The target is a DUF4367 domain-containing protein from Micromonospora, or possibly one domain of it: MPSPLPSQRPASLDEAQRHVRFPIRVPAALGAPEQVLVADPDGTGTYRVATLLYRGGALRLDAFDGRLDPVFHKQIGGPGVEWVTVDGDFAVWIGGPHELAYVDRAGVERVETARLAAATLIWEDAGVSYRLEGHLTRDAAVRIAASLG

The starting design is a 70-residue minibinder: HNYYFIFRFRPADVSVEEDIRIARSLLAELEGMLRDPSISEELKDFVRELVRHTREALREFEEELRRQQQ

Predicted starting complex, target first:
Amino acid sequence: MPSPLPSQRPASLDEAQRHVRFPIRVPAALGAPEQVLVADPDGTGTYRVATLLYRGGALRLDAFDGRLDPVFHKQIGGPGVEWVTVDGDFAVWIGGPHELAYVDRAGVERVETARLAAATLIWEDAGVSYRLEGHLTRDAAVRIAASLG
Amino acid sequence: HNYYFIFRFRPADVSVEEDIRIARSLLAELEGMLRDPSISEELKDFVRELVRHTREALREFEEELRRQQQ
């Protein structure tokens, strides 16, 4: 399953940590991930994305070394967006199935056609942006996010 | 109609000048959305909160730029 970036491959947690330049945090509420993915490096050779998979891949946490700036997209149907807080910090909640869309490193908008994204929480902490996706309530997602640290 | 947003990845090593430019551009888009009568009040409430958050970030970036010029 592609993340917001085009390619990822399996790694151990230690191996992923050697690639990325930010501490990979494991949410205490979830414990050890079942699988870790690392995205291919950017054009400068820098590894910027690690992903933790749980529940057979149905629950995922993406960590990005950088910002996820919003680009608003008008759509017929689909869930609305909400703001919430995670430990007092701004977060965005998307409460149901939606198109998985992103802007790639070349600035091109992509829409994943293989699946809809499940409910998603997005937030930032300490220069890292996080995306938690899965079959979650908003409160459960916030609890998991708060358990990073 | 609903709005949702997609994300543009931006590496952590961009300059503070680039952060300012992006934040100002985002603010202009968000403020335009608040003037759009076709957008629901629920979505406008979300956009208002994002404007507040973006303005806070912009102030921090502008302060950082001033520190770099000291």

The binder's first strand pairs, backbone to backbone, with a target strand running from Arg67 to Gln75. Its two helices cover a neighboring hydrophobic surface that includes the target's Pro70, Phe72, Trp83 and Phe90. All structures and changes in binding described here come from prediction, not measurement. Each variant is compared with the parent sequence, meaning the best design up to that point.

## Variant 1: Ala12 to Ser

Binder Ala12 sits in the loop after the strand, resting against target Asp65. What happens when it becomes Ser?

The variant ranks higher and becomes the parent sequence. Ser12 keeps the contact and adds both backbone and side-chain hydrogen bonds to Asp65, which probably secure this end of the strand. At the other end, binder His1 loses target Lys74, and binder Asn2 loses its hydrogen bond to target Gly78.

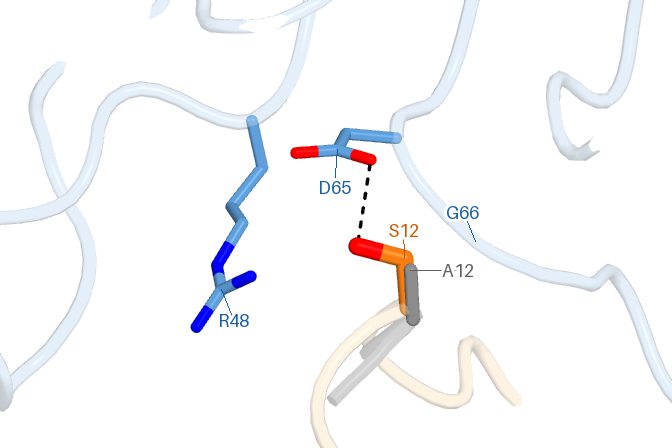
Ala12 to Ser, with the old side chain in gray, the new one in orange, and target Arg48, Asp65 and Gly66 in blue. These views use one predicted model apiece and draw its polar contacts as dashes; the discussion ignores those that don't recur across predictions.

## Variant 2: Leu27 to Ile

Leu27, in the binder's first helix, makes no lasting contact with the target. How does Ile fare in its place?

The edit is predicted to be beneficial and is carried forward. Ile27 has no consistent target partner either, so the contacts do not explain the gain. Packing within the binder may be involved.

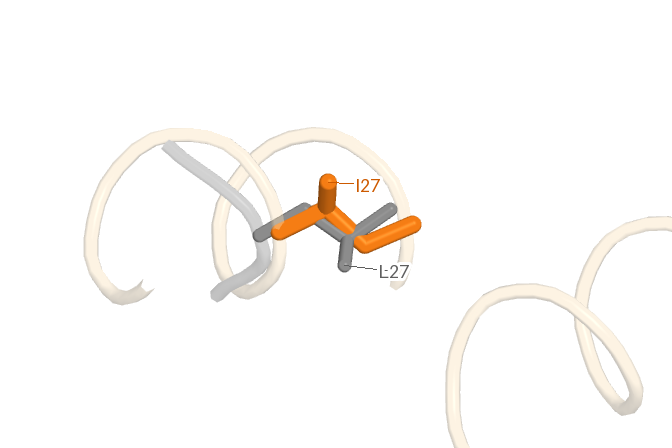
Leu27 to Ile, with no target residue near enough to be drawn.

## Variant 3: Leu50 to Trp

From the binder's second helix, Leu50 touches target Pro70, Phe72 and Phe90. What does the larger Trp do here?

The modelled interaction gets much weaker. Trp50 reaches target Val92 but gives up Phe72, while binder Phe46 and Glu49 both lose target Phe90. The bulky ring probably disturbs how the helix sits on this surface.

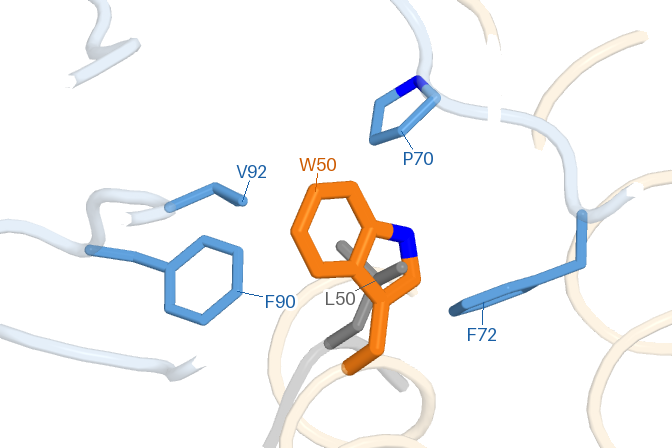
Leu50 to Trp beside target Pro70, Phe72, Phe90 and Val92.

## Variant 4: Ser12 to Gly

The binder's loop residue Ser12 lies against target Asp65 and hydrogen-bonds to it. What follows from an edit to Gly?

This variant ranks far lower. Gly12 retains only the backbone hydrogen bond, and binder Phe46 and Glu49 lose touch with target Phe90. The missing hydroxyl and a more flexible loop are plausible causes.

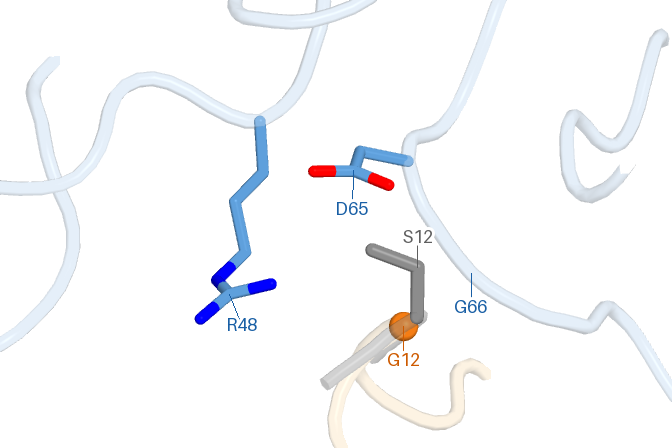
Ser12 to Gly near target Arg48, Asp65 and Gly66.

## Variant 5: Phe5 to Ile

On the binder strand, Phe5 meets target Pro70, Phe72, Val81 and Val92. How does Ile compare with this aromatic residue?

Ile is predicted to improve binding and joins the parent sequence. It keeps Pro70 and Phe72 and trades the two valines for target Ile94, although binder Ile6 loses target Val103. A hydrophobic, beta-branched side chain suits a strand and may fit this space more comfortably.

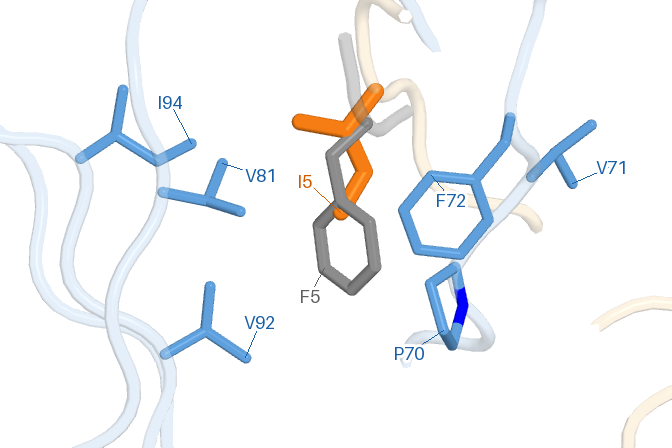
Phe5 to Ile among target Pro70, Phe72, Val81, Val92 and Ile94.

## Variant 6: Tyr3 to Asn

Near the start of the binder strand, Tyr3 lies along target Phe72, His73 and Lys74. What is the effect of the smaller, polar Asn?

The edit is predicted to be strongly deleterious. The variant cannot be placed reliably on the target, so its contacts are uncertain. Asn may lack the reach and shape with which Tyr supports this end of the strand.

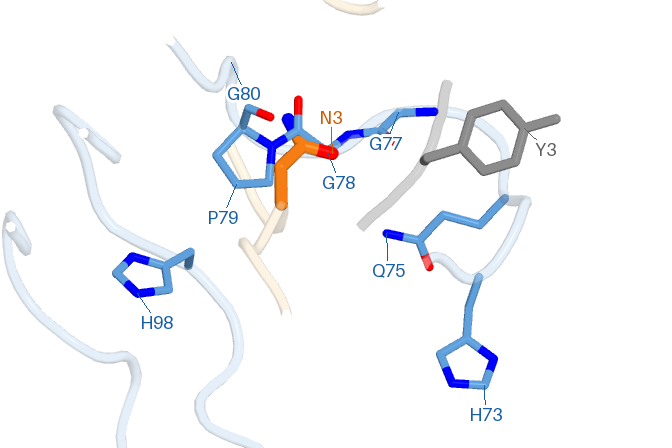
Tyr3 to Asn, laid onto the parent's pose, with target His73, Gln75, Gly78 and His98.

## Variant 7: Ser12 to Trp

Binder Ser12 engages target Asp65 through both backbone and side chain. How does the loop respond to Trp?

The design ranks far below the parent sequence. Trp12 touches target Asp65, Gly66, Arg67, Glu124 and Gly127, and hydrogen-bonds to the Gly127 backbone, but the bonds to Asp65 disappear. Binder Arg8 gains target Val71, while binder Phe61 loses target Arg67. Broader contact apparently cannot replace the specific bonds made by Ser.

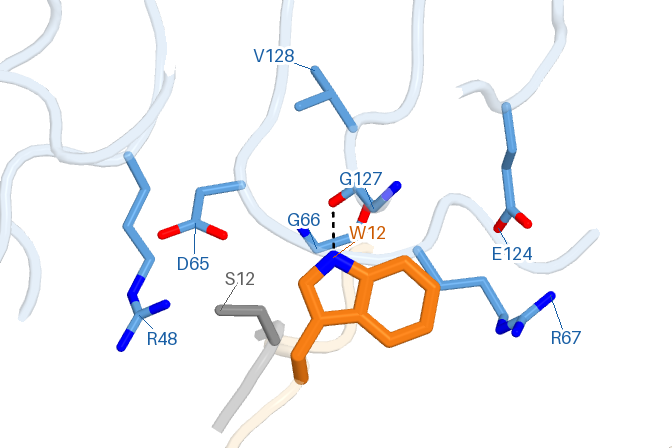
Ser12 to Trp with target Asp65, Gly66, Arg67, Glu124 and Gly127.

## Variant 8: Phe7 to Leu

Midway along the binder strand, Phe7 nestles among target Leu68, Pro70, Val92 and Ile122. What changes with Leu, another hydrophobic residue?

Leu is predicted to impair binding greatly. It keeps Leu68 and Ile122, adds target Tyr102 and forms backbone hydrogen bonds with target Ala101 and Val103, but loses Pro70 and Val92. Binder Leu26 and Phe61 also lose their target contacts. The larger ring probably fills this hydrophobic space better.

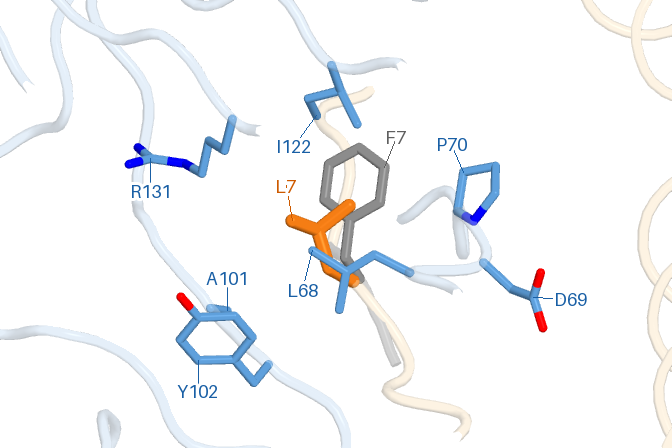
Phe7 to Leu among target Leu68, Pro70, Ala101, Tyr102 and Ile122.

## Variant 9: Arg8 to Asn

Arg8, on the binder strand, pairs with the backbone of target Asp69 and leans on target Val103. Where does Asn rank at this position?

It ranks much lower. Asn8 preserves both interactions, so the contacts leave the drop unexplained. Possible causes are the lower strand propensity of Asn and the loss of positive charge near acidic target residues.

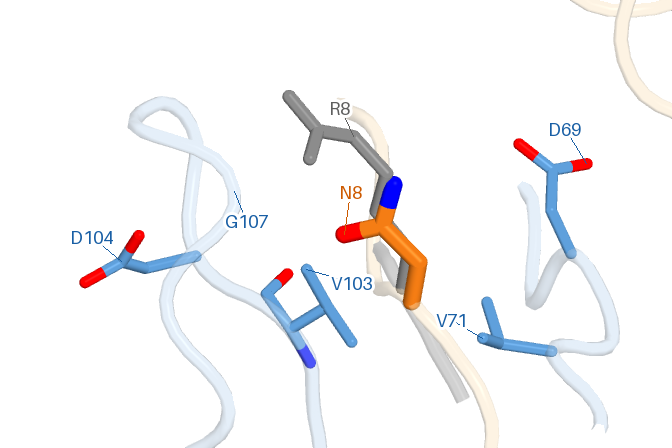
Arg8 to Asn near target Asp69, Val71, Val103 and Asp104.

## Variant 10: Phe46 to Met

Phe46, in the binder's second helix, contacts target Phe72, Val81, Glu82, Trp83, Phe90 and Val92. What comes of exchanging it for the flexible Met?

The modelled interaction becomes far weaker. Met46 holds only Glu82 and Trp83, and binder Phe61 loses target Arg67. A broad, rigid ring seems to span this patch in a way that a slender chain cannot.

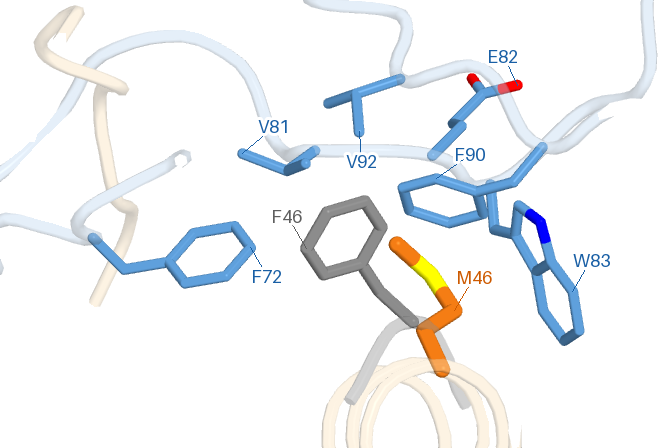
Phe46 to Met against target Phe72, Val81, Glu82, Trp83, Phe90 and Val92.

## Variant 11: Ile22 to Gln

Ile22, in the binder's first helix, only grazes target Asp69. Does an edit to the polar Gln help, hurt or make no difference?

It is predicted to be highly deleterious. Gln22 finds no regular target partner, while binder Ile6 gains target Val103 and binder Arg8 gains target Val71. These shifts do not account for the result; Ile22 may instead support the binder's own fold.

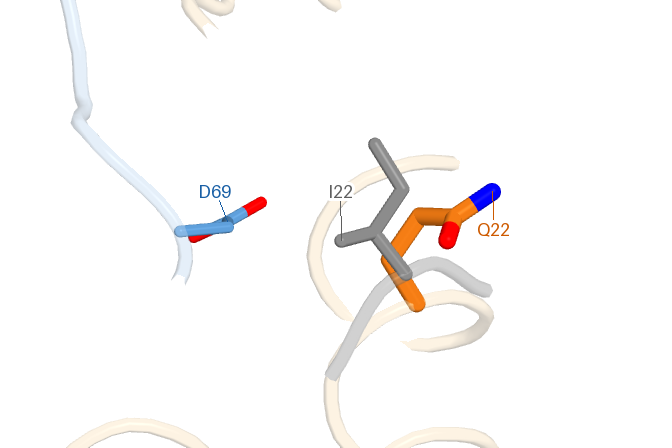
Ile22 to Gln near target Asp69.

## Variant 12: Arg8 to Gly

Binder Arg8 meets target Asp69 through its backbone and also rests on target Val103. What happens when Gly removes the side chain?

The variant ranks far lower, and its position on the target is too uncertain to assign contacts. Like Asn, Gly is uncharged and favors strands less than Arg does, which may undermine the pairing.

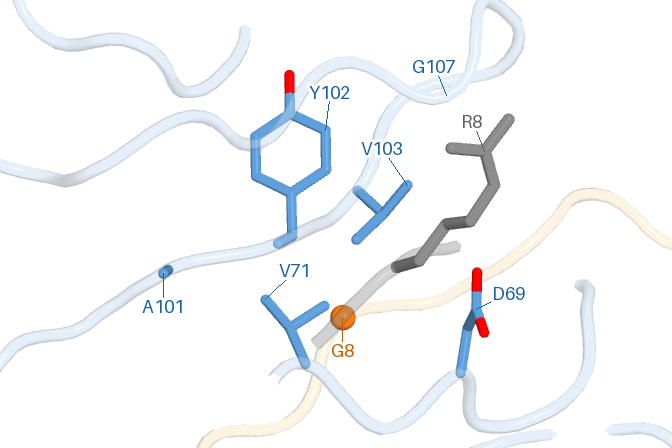
Arg8 to Gly with target Asp69, Val71 and Val103.

## Variant 13: Met33 to Tyr

Met33 reaches from the binder's first helix to target Phe72. How does the aromatic Tyr perform beside that ring?

The edit is predicted to impair binding. Tyr33 still touches Phe72, but the salt bridge between binder Asp36 and target Lys74 is lost. The stiffer, bulkier side chain may displace nearby parts of the binder.

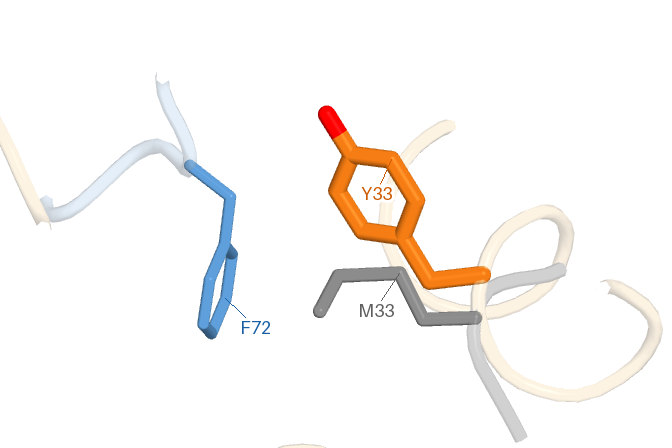
Met33 to Tyr beside target Phe72.

## Variant 14: Ile5 to Thr

Ile5, on the binder strand, sits against target Pro70, Phe72 and Ile94. What is the result with Thr, which is also beta-branched?

The modelled interaction weakens sharply. Thr5 keeps only Phe72, and binder Glu49 loses target Phe90, though binder Ile6 regains target Val103. Branching alone appears insufficient, as Thr is probably too small and polar for this hydrophobic site.

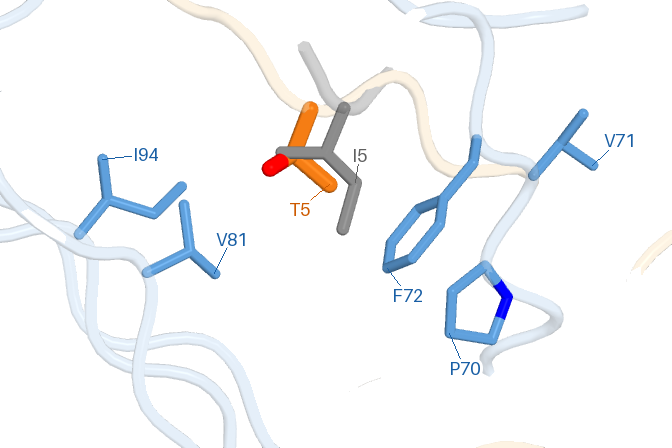
Ile5 to Thr among target Pro70, Phe72, Val81 and Ile94.

## Variant 15: Tyr3 to Phe

The binder's strand residue Tyr3 contacts target Phe72, His73 and Lys74. What does Phe, the same ring without a hydroxyl, do to the ranking?

The design ranks far lower, and no dependable bound arrangement emerges. Together with the Asn result, this suggests that both ring and hydroxyl matter, although the parent's contacts reveal no target hydrogen bond for that hydroxyl.

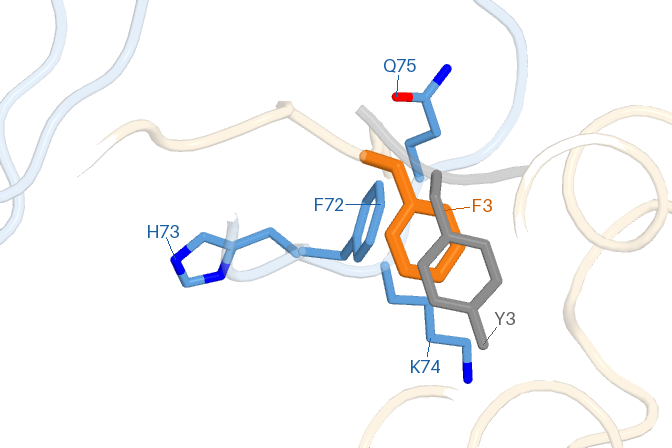
Tyr3 to Phe alongside target Phe72, His73, Lys74 and Gln75.

## Variant 16: Met33 to Trp

In the binder's first helix, Met33 has target Phe72 as its partner. What is the outcome with Trp?

Trp is predicted to be deleterious. It maintains the contact with Phe72, but binder Tyr3 loses its own contact with that residue. As with Tyr at position 33, a large ring seems to fit only at a neighbor's expense.

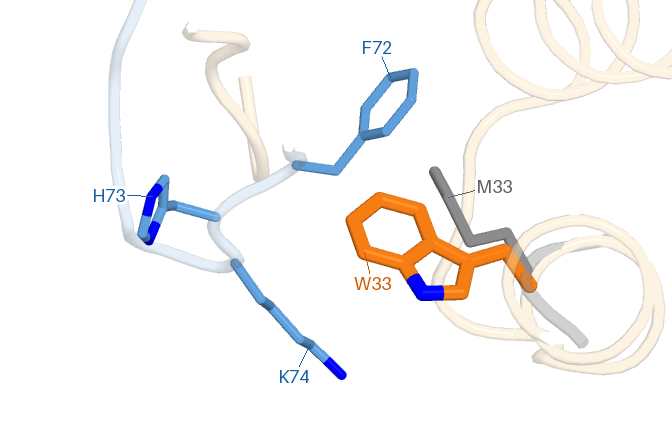
Met33 to Trp near target Phe72, His73 and Lys74.

## Variant 17: Pro11 to Gly

Pro11 ends the binder strand, lightly brushing target Arg48, Asp65 and Gly66. How does Gly fare there?

The edit is predicted to impair binding severely. Gly11 makes only faint contact with target Arg48 and Arg105, while binder Tyr4 gains a hydrogen bond to target Glu99. The contacts explain little, but the rigidity of Pro may help position the adjoining loop.

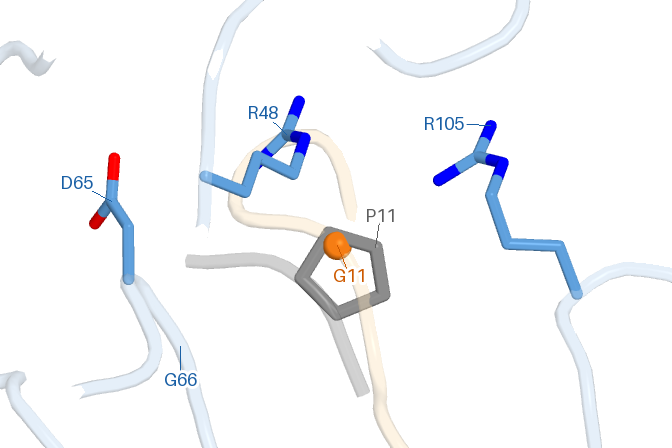
Pro11 to Gly near target Arg48, Asp65, Gly66 and Arg105.

## The best design and what the target favors

The best design carries Ala12 to Ser, Leu27 to Ile and Phe5 to Ile, and ranks far higher than the starting design: HNYYIIFRFRPSDVSVEEDIRIARSLIAELEGMLRDPSISEELKDFVRELVRHTREALREFEEELRRQQQ

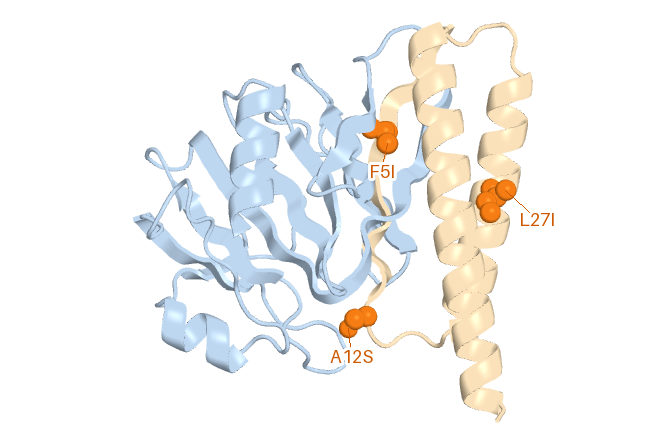
The whole final complex, with the target in pale blue, the binder in pale orange and the side chains that differ from the start as orange spheres.

The predictions favor a binder that pairs along the target's strand. The backbones of binder Asn2, Tyr4, Ile6, Arg8 and Arg10 bond to target Gln75, His73, Val71, Asp69 and Arg67, respectively. A small, hydroxyl-bearing Ser at binder position 12 extends this pairing to target Asp65. Binder Arg10, Asp13 and Asp36 add salt bridges to target Asp69, Arg48 and Lys74, and binder Phe9 covers target Phe64 and Leu68, though no variant edits these residues.

Against the target's hydrophobic surface, the preferred binder side chains are a branched, nonpolar Ile at 5, Phe rings at 7 and 46, a moderately sized Leu at 50 and a flexible Met at 33. The predictions also favor Tyr3, Arg8, Pro11, Ile22 and Ile27 in the binder, for reasons that target contacts do not settle. They argue against Gly at binder positions 8, 11 and 12, Asn at 3 and 8, polar replacements at 5 and 22, bulky rings at 12, 33 and 50, and removing either the hydroxyl at 3 or the rings at 7 and 46.